# Design review: a helical minibinder for thioredoxin

The target was thioredoxin, a small redox protein that reduces disulfide bonds in other proteins. The binder was a helical miniprotein of 75 residues.

Target sequence: MSENIINVTDASFEQDVLQSDVPVLVDYWAEWCGPCKMIAPVLEEIAEEYAGKLKVCKLNIDENEQTPPKFNIRGIPTLMLFKNGNVDATKVGALSKSQLAAFLDSNL

Starting binder sequence: SMEELREAVRAFEDAIEFIKRYLSERGFRKFERLYNWLLKAAKEEEDEAEQRRLIELMREAVEYYLRKAEAKKAQ

This is the structural model for those sequences.
Amino acid sequence: MSENIINVTDASFEQDVLQSDVPVLVDYWAEWCGPCKMIAPVLEEIAEEYAGKLKVCKLNIDENEQTPPKFNIRGIPTLMLFKNGNVDATKVGALSKSQLAAFLDSNL
Amino acid sequence: SMEELREAVRAFEDAIEFIKRYLSERGFRKFERLYNWLLKAAKEEEDEAEQRRLIELMREAVEYYLRKAEAKKAQ
């Protein structure tokens, strides 16, 4: 179990993501999504390496139906970076660790 | 492609009665909502590689829900 990744829900999204004092990377995923499982270990590494600079959250879209439409999620995995309660950047599809690090370094 | 999309829709249609029979009404509605969301995204997607990726997600969702229904039936 990762101590560095926060599972968020429709009920906790406002507090954990939108009201966060640090940037938040949200991973939208589902259990049936093969590519989502491929990026899970990448997210674990990123969460550890960026501790203190970035909050990493996961939202299961199969269990949390209200949030994805609010942010126009049209496929998974989707990685969405929030700063000060606003969407700063979005990437759709599985990424390598180097691609994700580059995405974060460009936007943090 | 349209052919791959048609095949994914058929897979969903073939699975409907089994999933509905063995999952709760709430479980079936979650499957149906998720499937329709992916179908809409796949139909609207102009990039062929991305459309193929979305179609594969549709297949994965159907397979997952069939496995859930099969596990429920075995209880």
């Amino acid at each position: 179990m990762s101590e560095n990744i926060i599972n968020v829900t429709d009920a906790s999204f406002e507090q954990d993501v939108l009201q966060s004092d640090v940037p938040v990377l949200v991973d939208y995923w589902a259990e049936w999504c093969g590519p989502c499982k491929m990026i899970a270990p990448v997210l674990e590494e990123i969460a550890e390496e960026y501790a203190g600079k970035l909050k990493v959250c996961k939202l299961n879209i199969d269990e949390n139906e209200q949030t994805p439409p609010k942010f126009n999620i049209r496929g998974i995995p989707t990685l969405m970076l929030f700063k000060n309660g606003n969407v700063d950047a979005t990437k759709v599809g599985a990424l390598s660790k180097s691609q994700l690090a580059a995405f974060l370094d460009s936007n943090l | 492609s349209m052919e791959e999309l048609r095949e994914a829709v058929r897979a969903f249609e073939d699975a409907i009665e089994f999933i509905k029979r063995y999952l709760s009404e709430r479980g079936f509605r979650k499957f149906e909502r998720l499937y329709n969301w992916l179908l809409k995204a796949a139909k609207e997607e102009e990039d062929e590689a991305e459309q193929r990726r979305l179609i594969e997600l549709m297949r994965e969702a159907v397979e997952y829900y069939l496995r859930k229904a099969e596990a429920k039936k075995a209880q």

The site on the target consisted mostly of loops. One stretch ran from Glu31 through Trp32 and Cys33 into a helix at Gly34 and Pro35, another included Ile61, Asp62 and Glu65, and a third ran from Ile73 to Ile76. The binder faced them with helices 2 and 3.

All structures and outcomes here were computed, and none was measured experimentally. Each round made one or more swaps in the template, meaning the best design up to that point, and was judged against it.

## Round 1: R53V

Arg53, on binder helix 3, formed a hydrogen bond to the backbone of the target's Ile76. The predicted effect of R53V was stronger binding, and the variant became the template.

Val53 had no steady contact with the target. Elsewhere, binder Arg33 gained a hydrogen bond to the backbone of target Ile61, while binder Leu34 lost its packing against target Trp32. The benefit may have come indirectly, from a shift in how the binder sat.

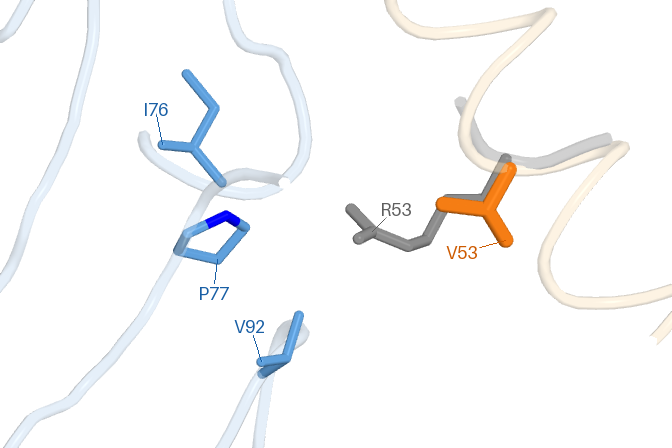
R53V, with the old side chain in gray, the new one in orange, and target residues Ile76, Pro77 and Val92 in blue. Dashes in these pictures mark polar contacts in a single prediction; the text counts only contacts that most of the models share.

## Round 2: K30V

Lys30, on binder helix 2, made a salt bridge with the target's Glu63. What K30V produced was much weaker predicted binding, so the template kept its lysine.

The variant could not be placed reliably on the target. Losing the charge pair may have mattered in this particular sequence, but the cause remained uncertain.

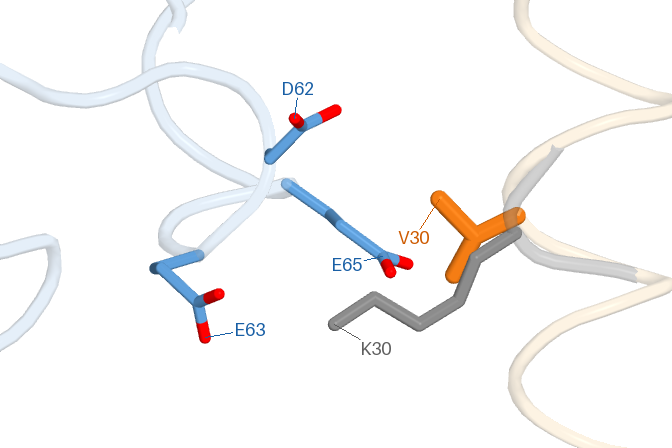
K30V laid onto the template's pose, near target Asp62, Glu63 and Glu65.

## Round 3: R33M

The binder's Arg33, on helix 2, hydrogen-bonded to the backbone of target Ile61 and lay against target Glu65, with which it formed a salt bridge. Introduced into the binder, R33M gave a severely compromised predicted affinity and was dropped.

No dependable model of the complex emerged. Methionine is long and flexible but lacks arginine's charge and hydrogen-bond donors, which suggested that the polar tip was what mattered.

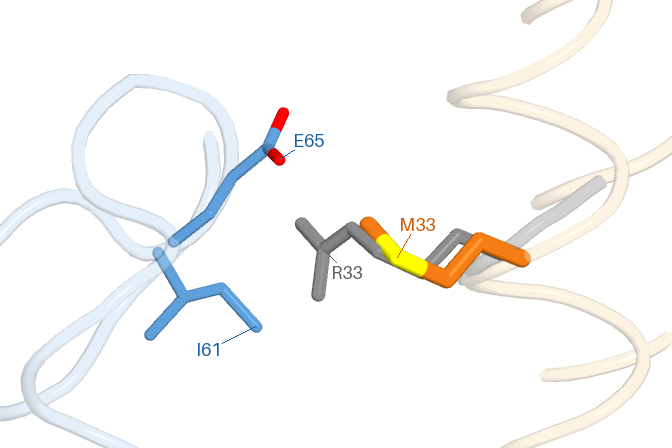
R33M superimposed on the template's pose, with target Ile61 and Glu65.

## Round 4: L38K, E60D and Y64R

Binder Leu38, Glu60 and Tyr64 all rested against the target's Trp32. Glu60 also hydrogen-bonded to the backbone of target Gly34, and Tyr64 touched target Glu31. According to the structural model, the three swaps together greatly decreased binding, and none was kept.

The binder's position became uncertain. Setting two positive charges where leucine and tyrosine had covered the tryptophan plausibly spoiled the packing, though no single swap could be blamed.

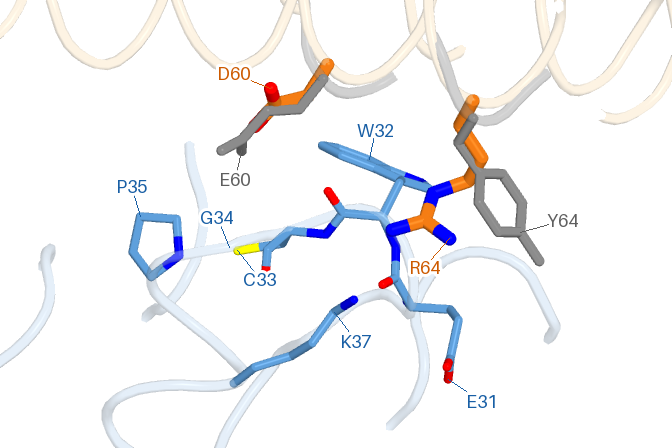
Y64R and E60D laid onto the template's pose, beside target Glu31 through Pro35 and Lys37.

## Round 5: R33Y, A61R and Y64N

Binder Arg33 engaged the target's Ile61 and Glu65, binder Ala61 sat against target Trp32, and binder Tyr64 covered target Glu31 and Trp32. For the variant carrying R33Y, A61R and Y64N, binding was expected to be far weaker than the template's, and the template stood.

There was no trustworthy pose to inspect. A lost salt bridge, crowding where alanine had fitted and the removal of an aromatic ring from position 64 were all possible contributors.

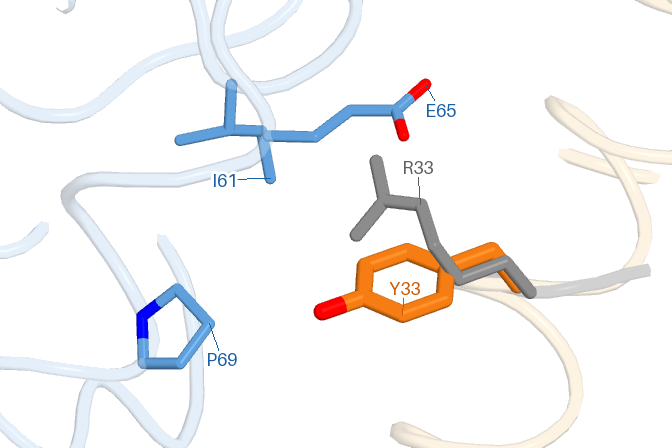
R33Y overlaid on the template's pose, with target Ile61, Glu65 and Pro69.

## Round 6: E17A, K30V and A41G

Glu17, on binder helix 1, had no steady target contact. On helix 2, Lys30 paired with target Glu63 and Ala41 packed against target Arg74. Once E17A, K30V and A41G were in the sequence, computed affinity was higher, and all three entered the template alongside R53V.

Val30 only grazed target Asp62, and neither Ala17 nor Gly41 held a contact, so the contacts did not explain the gain. K30V alone had fared very badly in round 2. Its effect evidently depended on the accompanying swaps, and the salt bridge to Glu63 was dispensable in this setting.

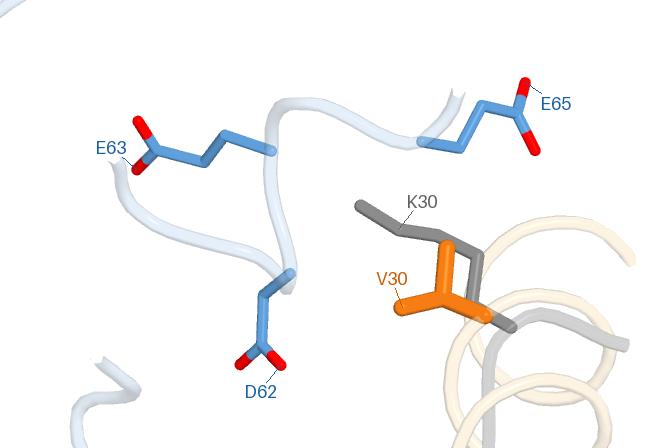
K30V beside target Asp62, Glu63 and Glu65.

## Round 7: G41A, E60M and Y64H

Binder Gly41 made no lasting contact, while Glu60 engaged target Trp32 and Gly34, and Tyr64 lay on target Glu31 and Trp32. The expected effect of G41A, E60M and Y64H together was much weaker binding, and the set was discarded.

Ala41 brushed target Arg74, Met60 packed against target Pro35, and His64 retained only Trp32. Binder Leu57 also lost contact with target Cys33. Methionine cannot replace glutamate's hydrogen bond to Gly34, which may have been part of the cost.

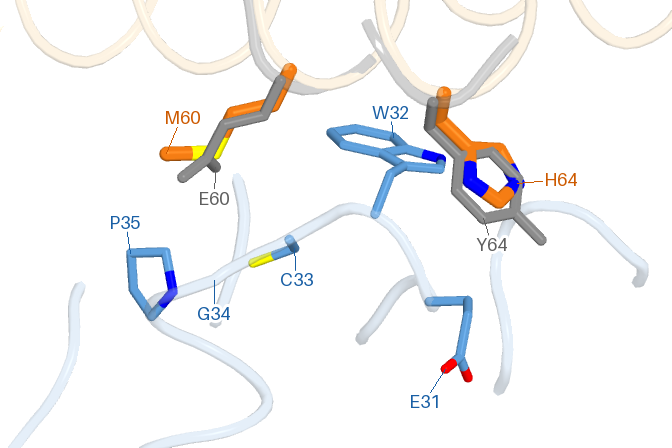
E60M and Y64H with the target stretch from Glu31 to Pro35.

## Round 8: E44R

Glu44, on binder helix 2, formed a salt bridge with the target's Arg74. What E44R produced was a large drop in predicted binding, so glutamate stayed.

The model settled on no clear arrangement. The swap put a positive charge opposite another, probably turning attraction into repulsion.

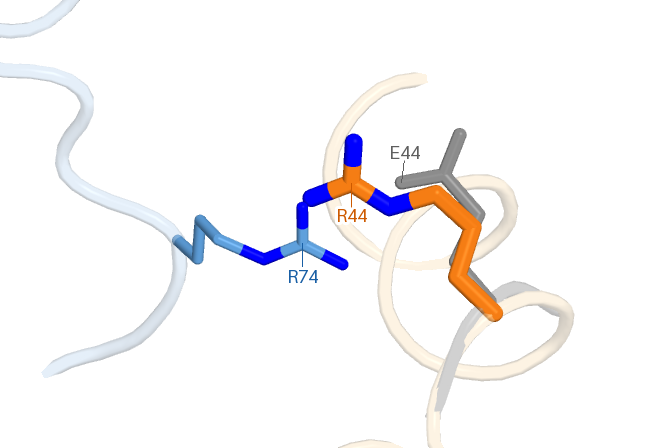
E44R laid onto the template's pose, opposite target Arg74.

## Round 9: Y64W

Tyr64, on binder helix 3, packed against target Glu31 and Trp32. Introduced alone, Y64W gave a reduced modelled affinity and was not carried forward.

Trp64 lay instead against target Gly34, Pro35 and Met38, and binder Leu57 lost its contact with target Cys33. The larger ring apparently could not sit where tyrosine had, and its new contacts seemed not to repay the loss.

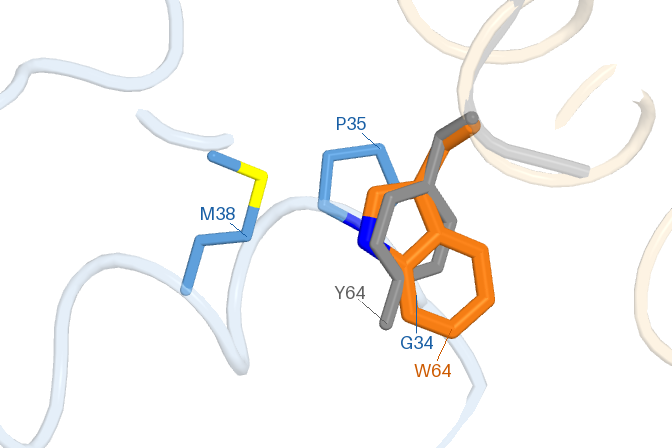
Y64W with target Gly34, Pro35 and Met38, the old binder laid onto the new pose.

## Round 10: E60W

Glu60, on binder helix 3, leaned on target Trp32 and hydrogen-bonded to the backbone of target Gly34. According to the structural model, E60W sharply decreased binding, leaving the template unchanged.

No reliable pose was found. A carboxylate suits the exposed backbone NH groups near the start of a helix, where Gly34 lay, and a bulky indole probably could not fill that role.

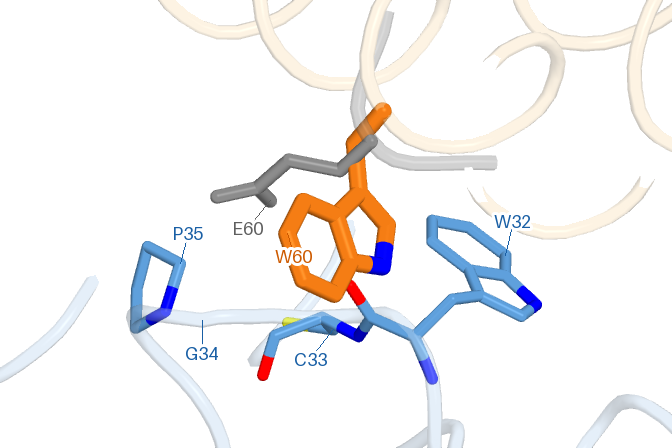
E60W superimposed on the template's pose, with target Trp32, Cys33, Gly34 and Pro35.

## Round 11: E44K, L54F and Y65S

Binder Glu44 paired with target Arg74, Leu54 lightly touched target Arg74 and Gly75, and Tyr65 hydrogen-bonded to target Asp62. With E44K, L54F and Y65S, binding was expected to be far weaker than the template's, and the variant was set aside.

Its placement was unresolved. The charge reversal echoed round 8, but extra bulk at position 54, or a serine too short to reach Asp62, could also have contributed.

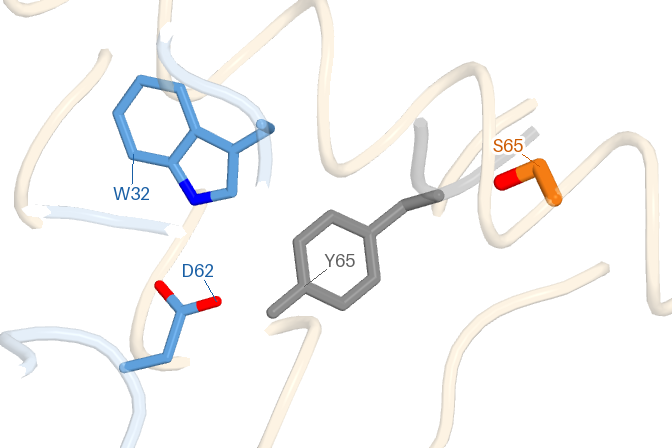
Y65S overlaid on the template's pose, near target Trp32 and Asp62.

## Round 12: E60F

This round returned to binder Glu60 and its contacts with target Trp32 and the Gly34 backbone. Once E60F was in the sequence, predicted affinity was much lower, and the swap was rejected.

The complex could not be modelled with confidence. As with tryptophan, an aromatic ring seemed a poor substitute for a hydrogen-bond acceptor.

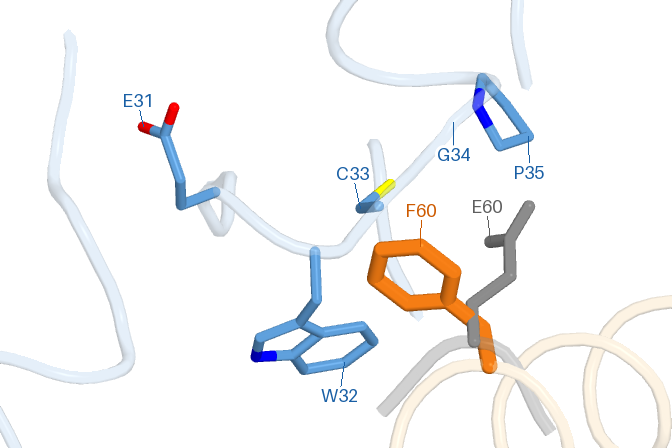
E60F laid onto the template's pose, beside target Glu31 through Pro35.

## Round 13: Y64I

The ring of binder Tyr64 lay across target Glu31 and Trp32. The computed effect of Y64I was far weaker binding, so tyrosine remained.

The prediction gave no firm pose. Hydrophobicity alone appeared insufficient, perhaps because a short, branched side chain lacks tyrosine's reach and flat face.

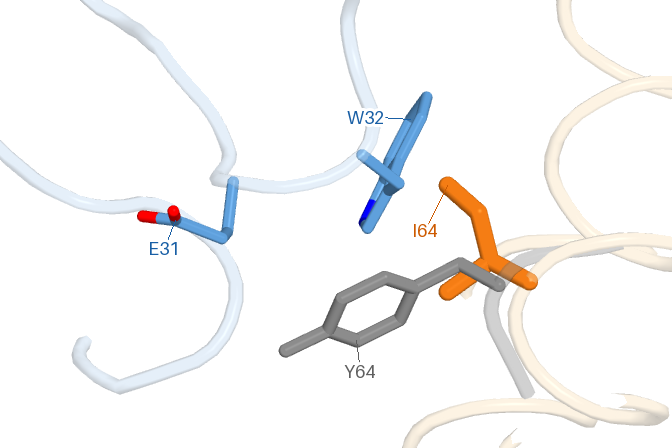
Y64I placed on the template's pose, with target Glu31 and Trp32.

## Round 14: L54I

Leu54, on binder helix 3, made only glancing contact with target Arg74 and Gly75. What L54I produced was much weaker computed binding, and it was not retained.

The variant had no well-defined position on the target, and such light contacts did not explain so large a loss. Branching closer to the backbone may have disturbed the binder's own helix packing.

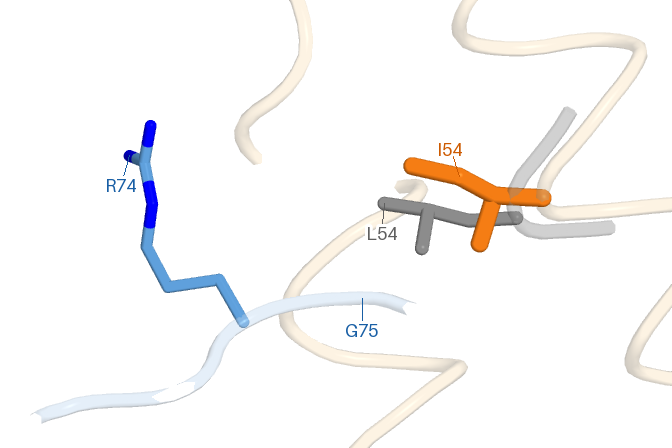
L54I near target Arg74 and Gly75.

## Round 15: L34R

In this template, Leu34 on binder helix 2 packed against target Ile61 and Asp62. Introduced into the binder, L34R gave a badly compromised predicted affinity, and the template kept leucine.

Arg34 touched target Trp32, Ile61 and Asp62 and formed a salt bridge with Asp62. Binder Tyr65 gained packing against Trp32 but lost its hydrogen bond to Asp62. Binder Arg33 also lost its bond to the Ile61 backbone, and binder Glu60 its packing against Trp32. The new arginine seemingly displaced interactions worth more than those it added.

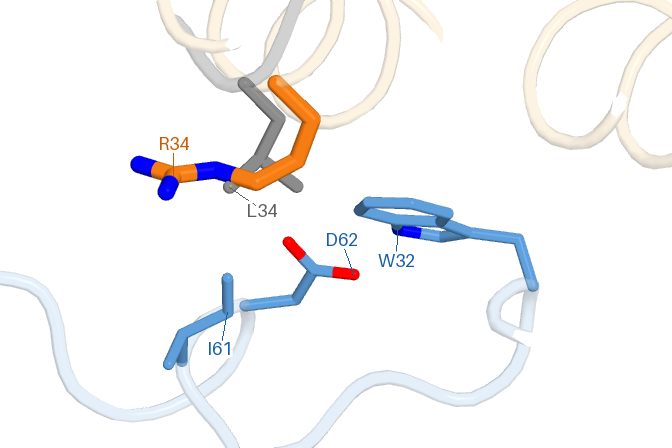
L34R among target Trp32, Ile61 and Asp62.

## Round 16: R33H, E60Q and Y64W

Binder Arg33 by now bonded to the backbones of target Ile61 and Asp62, besides pairing with target Glu65. Binder Glu60 engaged target Trp32 and Gly34, and Tyr64 target Glu31 and Trp32. According to the structural model, R33H, E60Q and Y64W greatly decreased binding, and all were dropped.

No convincing pose resulted. Y64W alone had cost less in round 9, suggesting that one or both of the other swaps added to the damage.

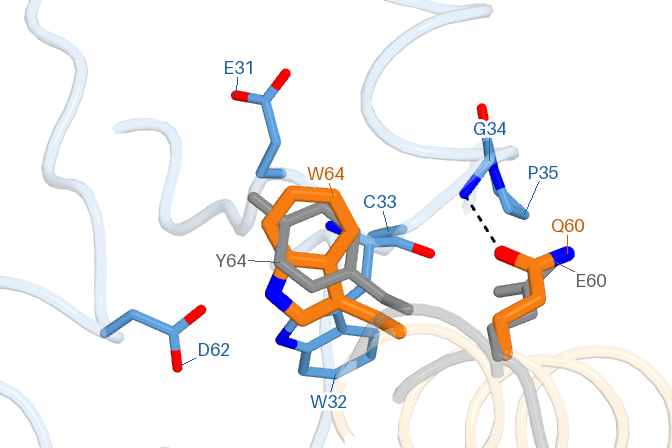
E60Q and Y64W with target Glu31 through Pro35 and Asp62.

## Round 17: E60D

Binder Glu60 reached along target Trp32 to the backbone of target Gly34. For the E60D variant, binding was expected to be weaker than the template's, so glutamate was retained.

Asp60 still packed against Trp32 but lost the hydrogen bond. With the same charge and one methylene less, it probably fell short of Gly34, though it cost less than either aromatic replacement.

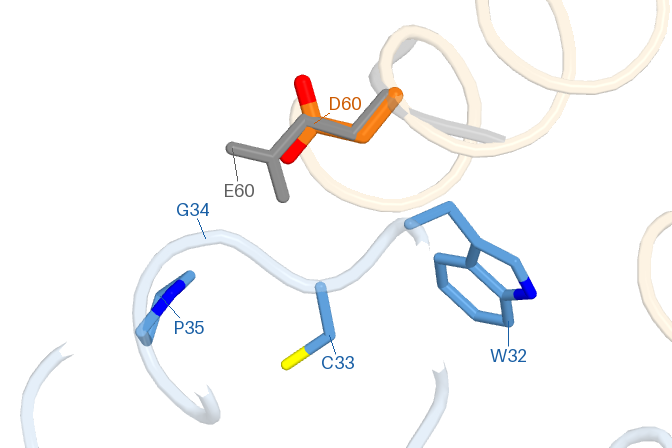
E60D beside target Trp32, Cys33, Gly34 and Pro35.

## Round 18: L34V

Binder Leu34 rested on target Ile61 and Asp62. Once L34V was in the sequence, predicted affinity was much higher, and the variant became the template.

Val34 packed against target Trp32 instead. Arg34 had reached that ring too, so the contact alone was not the explanation. The compact valine probably fitted without disturbing its neighbours, since binder Arg33, Glu60 and Tyr65 all kept the interactions lost in round 15.

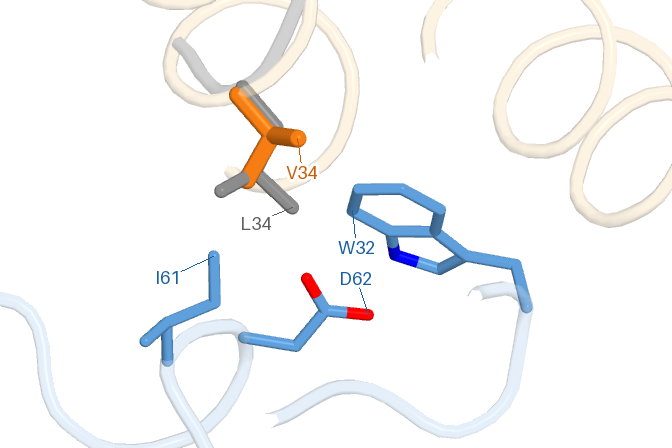
L34V among target Trp32, Ile61 and Asp62.

## The resulting design and what the target favors

The best design overall came from round 18 and carried E17A, K30V, L34V, A41G and R53V. It ranked far above the start in predicted binding, and its interface was modelled with confidence.

Final binder sequence: SMEELREAVRAFEDAIAFIKRYLSERGFRVFERVYNWLLKGAKEEEDEAEQRVLIELMREAVEYYLRKAEAKKAQ

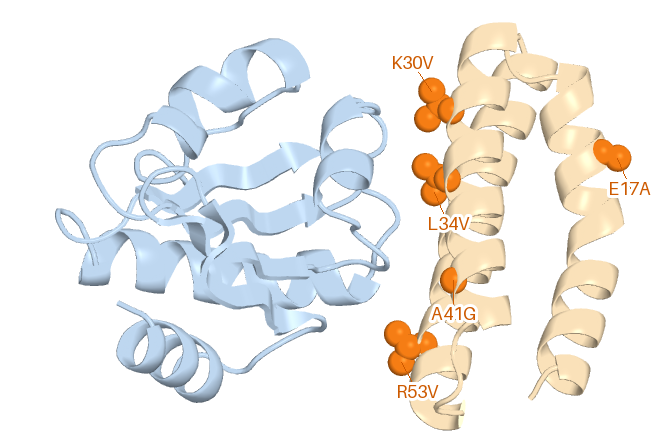
The whole final complex, with the target in pale blue, the binder in pale orange and the side chains that differ from the start as orange spheres.

The predictions favored a close, largely nonpolar enclosure for the target's Trp32, built from binder Val34, Leu38, Leu57, Ala61 and Tyr64 together with Glu60. Position 34 did best with a small hydrophobic side chain, and position 64 preferred tyrosine to tryptophan or isoleucine. Binder Trp37 packed against target Ile61 and Ile73 through Gly75 and bonded to the Ile73 backbone. Neither it nor Leu57 was varied, while Leu38, Ala61 and Tyr65 changed only in combinations, so the case for these rested mainly on their contacts.

Around that core, the predictions favored polar side chains of matching charge and reach: Arg33 for target Glu65 and the Ile61 and Asp62 backbone, Glu44 for target Arg74, Glu60 for the target's Gly34 backbone, and Tyr65 for target Asp62. Position 53 did better with valine than with a hydrogen-bonding arginine, whereas valine at position 30 was favored only in the company of E17A and A41G.

The changes to avoid, on these predictions, were a positive charge at binder position 44, loss of arginine at 33, an aromatic or shortened side chain at 60, arginine at 34 and isoleucine at 54.